# Fitting an antibody to a heavy metal sensor kinase

A lone tryptophan, set in a strand, is the only aromatic residue at this site. The rest of the surface is mostly helix and loop, rich in acidic side chains. The target is a heavy metal sensor signal transduction histidine kinase from Pseudomonadota, possibly just one domain of it, and the binder is an antibody Fv.

Target: MKVLPMTWQRLVNDAGQTCPRCRDTGSEVQAAVERLRQALAPLGVEPQLQTQELSEATFLAEPVVSNRILINGEPIEHWLGAQTGTSPCCEQCGDNECRTLAMDGQTYEVIPQALIVRAGLIAATRMLDSTLPS

Starting design: VH: QVQLQQSGPELVKPGASVKISCKASGYGSTRYTMNWVKQRPGQGLEWIGRIFMQKGTTNYSEKFKGKATLTADKSSSTAYMHLSSLTSVDSAVYFCAREEATEDDPFDTWYWGQGTSVTVSS VL: DILLTQSPAILSVSPGERVSLSCRASQSIYNSLHWYQQRTNGSPRPLIKYASNLESGIPSRFSGSGSGTDFTLNINSVESEDIADYFCQQIARLPYTFGAGTKLELK

Modelled complex:
């Protein structure tokens, strides 16, 4: 069984809370991982999700790491051919900027599970191809 | 299971102050916020403010600045709300509500106390 | 402040009916909306967190949907124990706010 590592990274406050739109992405990630588990089982690939909380210090050093999804070590934007951007988070997170995903003329503040599933399938296929003799 | 126990009913005269306590049991963690909510008879709910139990940081609804003061004793897992200069509009039931996320459930869960009735009578 | 508008204010039903309660936000709150049930002299009882996540111990006849500004609480087949007030709450922006509630009563 091969493992497809997935990580969702988010800034949290002193109570472990993240901003509302990052929370929505978290919901989409959890749904996507379950769909990927079902789709990849026949291929002998198991997605494993790690949810990672980010400190304020880490966030201030590199603000776009919040609400980032890594699949097999690469950002989701890599797998999709998408662009990373920012937009203002929520009022309760102060004046911080949060990550956006842009592709095909659309900008996503909440990353939909359909895009996460697509990226996971691409990454899994590439992982399996890299283990074949060539 | 998280349980919250609030202090008992208060009957006070106008101009007085009260201090309501809310003690949490279950977890030993201080990684949560305690929210306070007012409900007047037959009316809806109003958020007063919150306190981060770990650092004591607070946020207040503008309506309740100067009326309510939130404090915490994290060693006893107890939050307090002090209400000052009470008048008849302050007669209400006051709830505490613990808001926390866990590693296994990243969606914050709210746990409510039983409420504390404050009656201001002349 | 974010205004939550609940409709209807009062809903009269017979047991077994399917009901839908509306909560509309004055601006986007993403999925940061909770639903509560409150019986006379009781504390708010969490039903649904984050628009659609059923709380532990809540019967499956309850469900929630929506995001952004328009949210719905559904009760698939009302039972007599469901007679209560129902409130929505947004937790997207400070100050947190509540809707005025919908009173569910028997015909």
């Amino acid at each position: 069984m091969k493992v497809l590592p997935m990580t969702w990274q988010r800034l949290v406050n002193d109570a472990g809370q993240t901003c509302p739109r990052c929370r929505d992405t978290g919901s989409e990630v959890q749904a996507a991982v379950e769909r990927l588990r079902q789709a990849l089982a026949p291929l002998g690939v198991e997605p494993q999700l790690q949810t990672q909380e980010l400190s304020e210090a880490t966030f201030l050093a590199e603000p776009v790491v919040s609400n980032r999804i890594l699949i097999n070590g690469e950002p989701i934007e890599h797998w999709l051919g998408a662009q990373t951007g920012t937009s203002p988070c929520c009022e309760q997170c102060g004046d911080n900027e949060c990550r956006t995903l842009a592709m095909d003329g659309q900008t996503y503040e909440v990353i939909p599970q359909a895009l996460i599933v697509r990226a996971g399938l691409i990454a899994a296929t590439r992982m399996l191809d890299s283990t074949l003799p060539s | 299971q998280v349980q919250l126990q609030q202090s008992g009913p208060e009957l006070v005269k106008p101009g007085a102050s009260v201090k309501i306590s809310c003690k949490a049991s279950g977890y030993g963690s201080t990684r949560y916020t305690m929210n306070w909510v007012k409900q007047r008879p037959g009316q809806g709910l109003e958020w007063i403010g919150r306190i981060f139990m770990q650092k004591g940081t607070t946020n207040y609804s503008e309506k309740f600045k100067g009326k309510a003061t939130l404090t915490a004793d994290k060693s006893s897992s107890t939050a307090y709300m002090h209400l000052s200069s009470l008048t008849s509009v302050d007669s209400a039931v006051y709830f505490c509500a613990r808001e926390e996320a866990t590693e296994d459930d990243p969606f914050d869960t709210w746990y409510w106390g039983q409420g504390t009735s404050v009656t201001v009578s002349s | 402040d974010i205004l939550l508008t609940q409709s209807p204010a009062i809903l009269s039903v017979s047991p077994g009916e399917r009901v839908s309660l509306s909560c509309r936000a004055s601006q986007s709150i993403y999925n940061s909306l909770h639903w509560y049930q409150q019986r006379t002299n009781g504390s708010p009882r969490p039903l649904i967190k984050y628009a659609s996540n059923l709380e532990s111990g809540i019967p499956s006849r309850f469900s929630g949907s929506g995001s952004g500004t328009d949210f719905t609480l559904n009760i698939n087949s009302v039972e007599s124990e469901d007679i209560a007030d129902y409130f929505c709450q947004q937790i997207a922006r400070l100050p947190y706010t509540f809707g005025a509630g919908t009173k569910l009563e028997l015909k």

All structures and binding outcomes here come from computation, and none is measured. Numbering is sequential along each chain. Binder residues carry the label VH or VL, and unlabelled residues belong to the target.

## VL N31D

VL Asn31, in CDR-L1, rests against the helix residue Asp24 and hydrogen bonds to it, partly through backbone. With aspartate here, computed binding drops sharply, and no reliable complex emerges. The likely cause is repulsion between neighbouring carboxylates. The starting design stays.

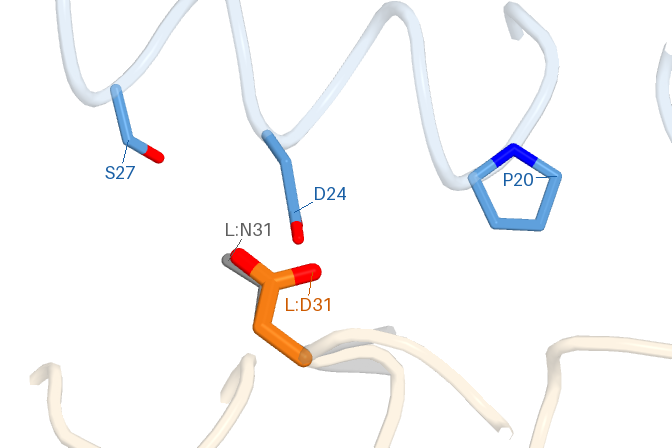
VL N31D laid onto the earlier pose near Pro20, Asp24 and Ser27, with the old side chain gray, the new one orange and target residues blue. Each close-up shows one of several predicted models, with close polar atoms joined by dashes; the text follows the consensus of the predictions, so the two can differ.

## VH F52H

VH Phe52, in CDR-H2, lies against the loop formed by Asn13, Asp14 and Ala15. The histidine design badly underperforms in silico and is dropped. Its placement is uncertain, but a smaller, more polar ring probably covers this loop less well.

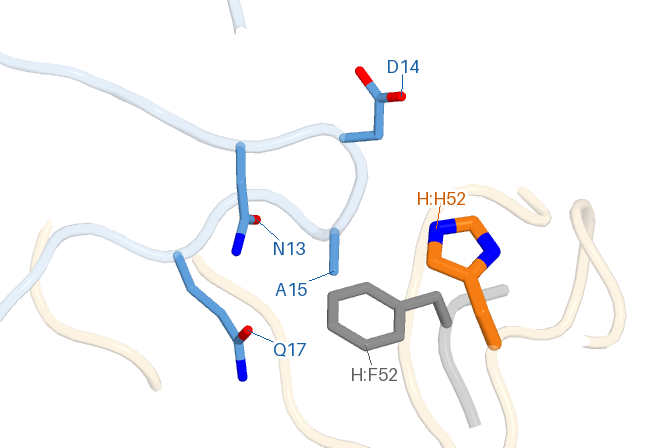
VH F52H beside Asn13, Asp14, Ala15 and Gln17.

## VH Y32M

VH Tyr32, in CDR-H1, only grazes Ala15. Methionine comes out far behind in the prediction, with no dependable pose, so tyrosine stays. So light a contact does not explain the loss. The ring may instead support the binder's own loops.

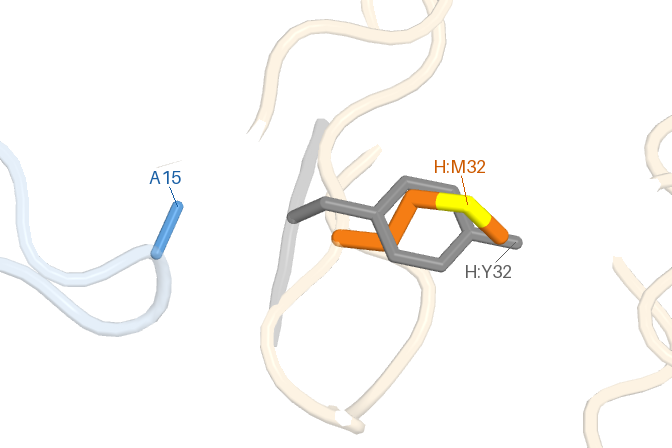
VH Y32M laid onto the earlier pose near Ala15.

## VL N31K

Lysine now replaces VL Asn31, the hydrogen-bonding partner of Asp24. Computed binding goes up, making this the best design so far.

VL Lys31 keeps the packing and backbone hydrogen bond with Asp24 and reaches Glu28 for a salt bridge. Elsewhere, VH Asp108 pairs with Arg23, and VH Glu103 gains a backbone hydrogen bond with Glu53. A positive charge plausibly suits this acidic helix face, consistent with the aspartate result.

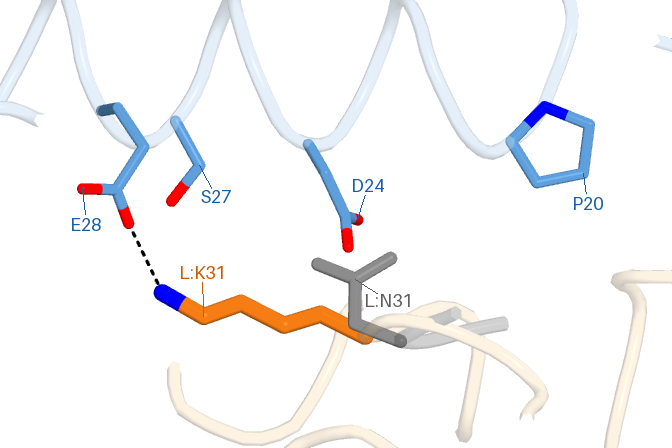
VL N31K with Pro20, Asp24, Ser27 and Glu28.

## VH P106F

VH Pro106, in CDR-H3, packs against Trp8, the site's tryptophan. Phenylalanine outperforms it in silico and is carried forward alongside VL N31K.

The new ring touches Trp8, Gly26, Gln30 and Thr51, and the residue forms a backbone hydrogen bond with Arg23. VL Tyr30 gains a hydrogen bond to Glu109, while those from VH Thr33 to Gln17 and from VH Glu103 to Thr51 and Glu53 disappear. Filling the space between strand and helix apparently outweighs these losses.

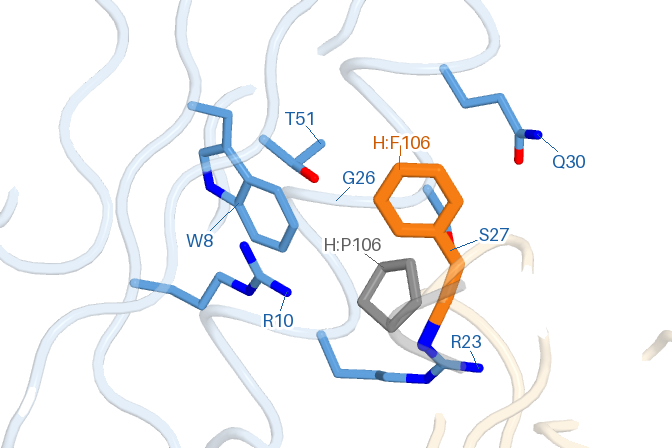
VH P106F among Trp8, Arg10, Arg23, Gly26, Ser27, Gln30 and Thr51.

## VH E99D

VH Glu99, in CDR-H3, hydrogen bonds to Gln17. The aspartate design is expected to be a weaker binder and is set aside. The bond survives, and VH Asp108 also meets Gln17, so the contacts offer no clear explanation. The shorter side chain may reach its partner with poorer geometry.

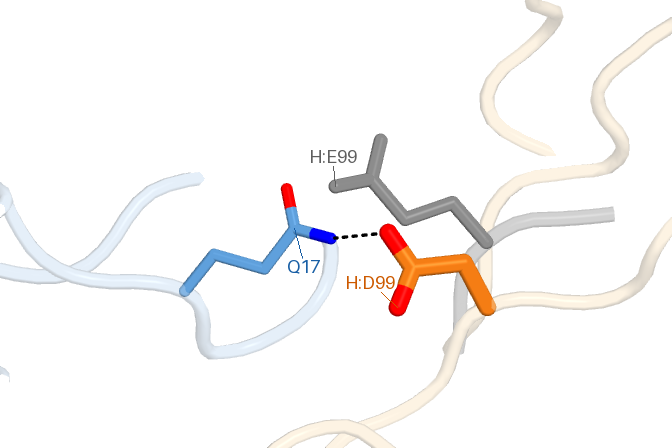
VH E99D next to Gln17.

## VL A92L

VL Ala92, in CDR-L3, sits against Pro20. Leucine is far inferior by the score, and alanine stays.

Leucine still touches Pro20, but VL Tyr30 loses its packing on Pro20, Arg21 and Val110. New contacts from VH Glu99 and VH Asp108 to Gln17 do not compensate. The added bulk seems to crowd the tyrosine out.

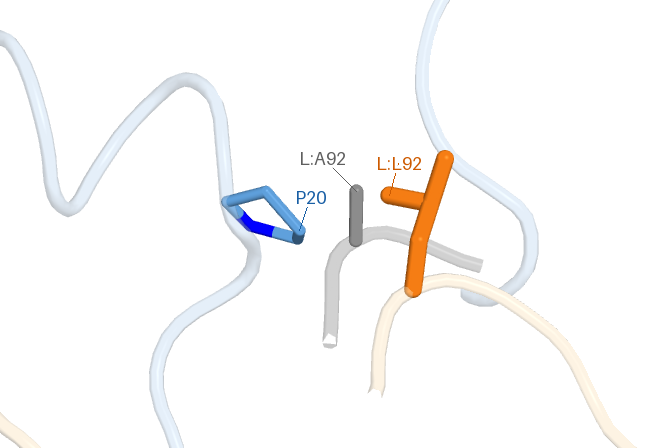
VL A92L against Pro20.

## VH A101S

VH Ala101, in CDR-H3, has no lasting contact with the target. Serine leaves computed binding essentially unchanged and is not adopted. It merely brushes Ala15 and Gly16, so its hydroxyl appears to find no useful partner.

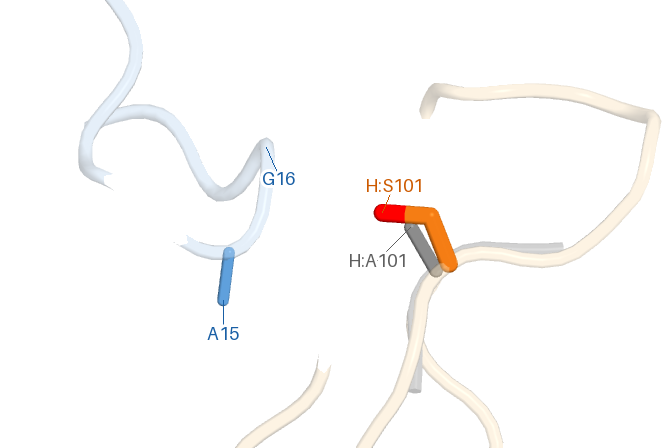
VH A101S near Ala15 and Gly16.

## VL L94E

VL Leu94, in CDR-L3, makes a backbone hydrogen bond with Glu91. Glutamate comes out behind in the prediction and is not kept.

The new residue has no stable target contact, and VL Ala92 leaves Pro20, although VL Arg93 now meets Glu91 and VH Asp108 meets Gln17. Repulsion from Glu91 may shift the loop, which would explain how a side-chain change costs a backbone bond.

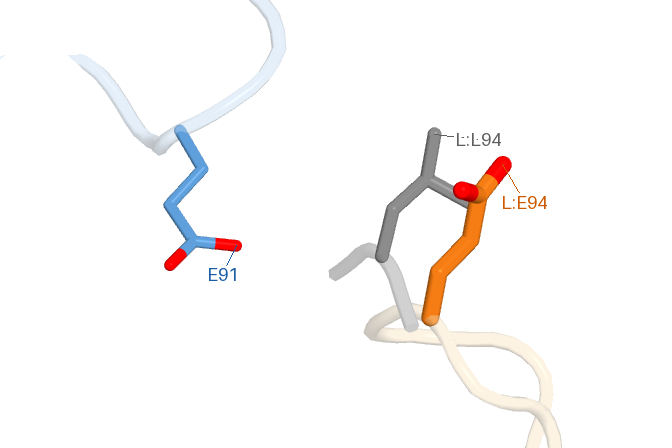
VL L94E near Glu91.

## VH R31I

VH Arg31, in CDR-H1, packs on Ala15 and forms a salt bridge with Glu53. With isoleucine, computed binding goes down steeply, so arginine remains. The Ala15 contact persists but the salt bridge is gone, suggesting that charge and reach matter most here.

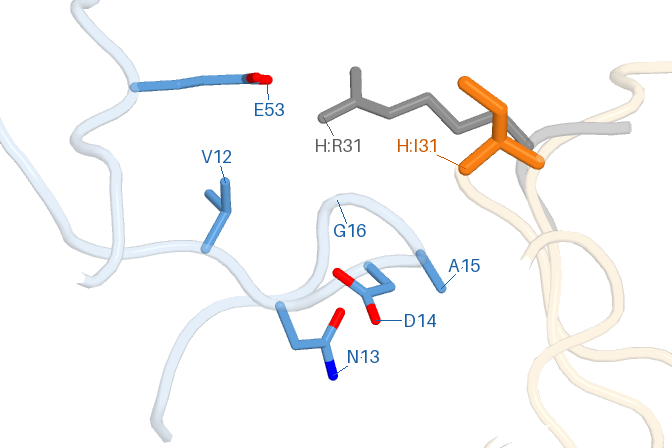
VH R31I with the loop from Val12 to Gly16 and with Glu53.

## VL I29L

VL Ile29, in CDR-L1, makes only glancing contact with Pro20. Its isomer leucine underperforms in silico and is discarded.

Leucine makes no steady target contact, and the adjacent VL Tyr30 loses Pro20, Arg21 and its hydrogen bond to Glu109, though VH Asp108 bridges to Arg23. The branching of isoleucine probably helps position the tyrosine.

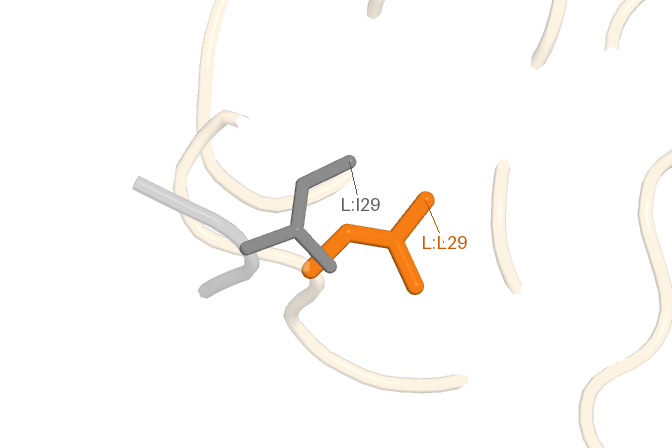
Close-up of VL I29L, with no target residue near enough to draw.

## VL K31W

In the best design so far, VL Lys31 retains its packing and backbone hydrogen bond with Asp24, though the Glu28 salt bridge is no longer evident. The tryptophan design is expected to be a much weaker binder, so lysine stays.

Tryptophan packs on Asp24 without the hydrogen bond, and VL Tyr30 again loses Pro20, Arg21 and Glu109. VH Asp104 gains a backbone hydrogen bond with Gln30, and VL Arg93 touches Glu91. A bulky, neutral ring likely both forfeits the charge attraction and disturbs CDR-L1.

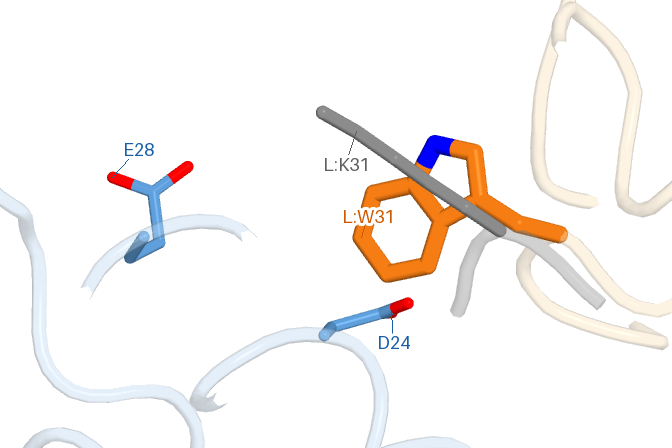
VL K31W beside Asp24 and Glu28.

## VH R50S

VH Arg50, in CDR-H2, lightly touches Asn13 and Gln17. Serine falls far behind in the prediction and is rejected.

Serine loses touch with the target, and its neighbours rearrange. VH Phe52 trades Asn13 for Gly16, VH Arg31 leaves Ala15, and VH Glu99 loses its bond to Gln17, while VH Thr57 picks up Asp14 and Ala15. The arginine may organise the side chains around this target loop.

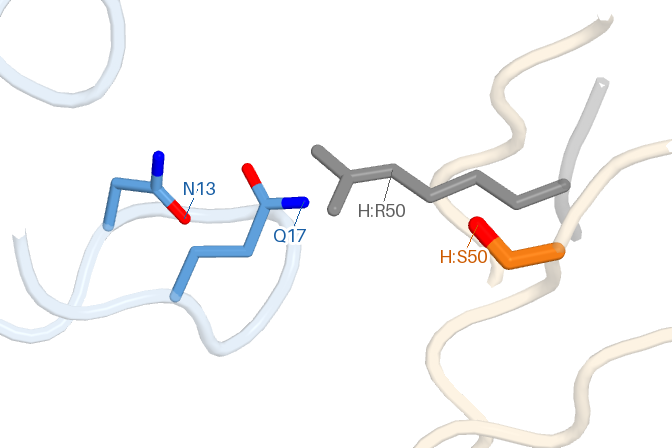
VH R50S near Asn13 and Gln17.

## VH K55N

VH Lys55, in CDR-H2, packs against Asp14 and forms a salt bridge with it. Asparagine is inferior by the score, so lysine is retained. Only a hydrogen bond to Asp14 is left, probably a poor substitute for the charge pair and packing.

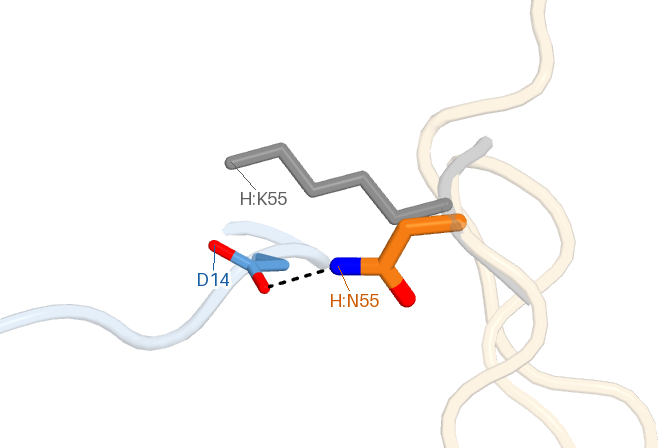
VH K55N next to Asp14.

## VH T33D

VH Thr33, in CDR-H1, just skims Ala15 and Gln17. Aspartate sends computed binding far down and is not carried forward. No trustworthy pose is available to explain this, but a carboxylate may be hard to accommodate near a loop that already carries Asp14.

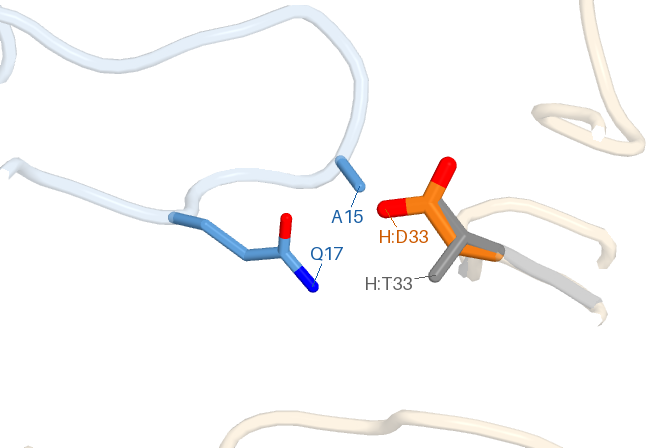
VH T33D laid onto the earlier pose near Ala15 and Gln17.

## The resulting design

The best design overall carries VL N31K + VH P106F. It far outperforms the starting design in silico, and its modelled interface is moderately confident.

Final design: VH: QVQLQQSGPELVKPGASVKISCKASGYGSTRYTMNWVKQRPGQGLEWIGRIFMQKGTTNYSEKFKGKATLTADKSSSTAYMHLSSLTSVDSAVYFCAREEATEDDFFDTWYWGQGTSVTVSS VL: DILLTQSPAILSVSPGERVSLSCRASQSIYKSLHWYQQRTNGSPRPLIKYASNLESGIPSRFSGSGSGTDFTLNINSVESEDIADYFCQQIARLPYTFGAGTKLELK

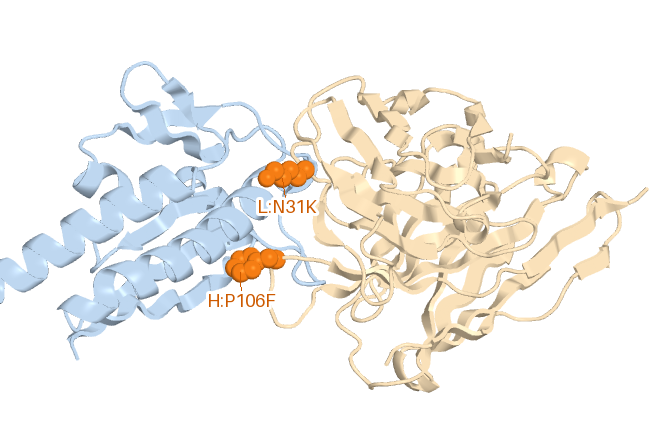
The final complex, with the target pale blue, the binder pale orange and the side chains that differ from the start as orange spheres.

## What this target wants

The predictions favor positive side chains facing the target's acids: arginine at VH 31 for Glu53, lysine at VH 55 for Asp14, and lysine at VL 31 beside Asp24. They favor phenylalanine at VH 106, next to Trp8, and at VH 52, over the loop from Asn13 to Ala15. Gln17 prefers glutamate to aspartate at VH 99.

VL Tyr30 spans Pro20, Arg21, Glu109 and Val110, and seems to need a small VL Ala92 and a branched VL Ile29 nearby. VH Phe107 and VL Tyr50 pack on Arg23, though neither is varied here.

The predictions argue against acids at VL 31, VL 94 and VH 33, and against bulky replacements at VL 31 and VL 92. They also favor keeping VH Tyr32 and VH Arg50, whose light contacts understate how much computed binding depends on them.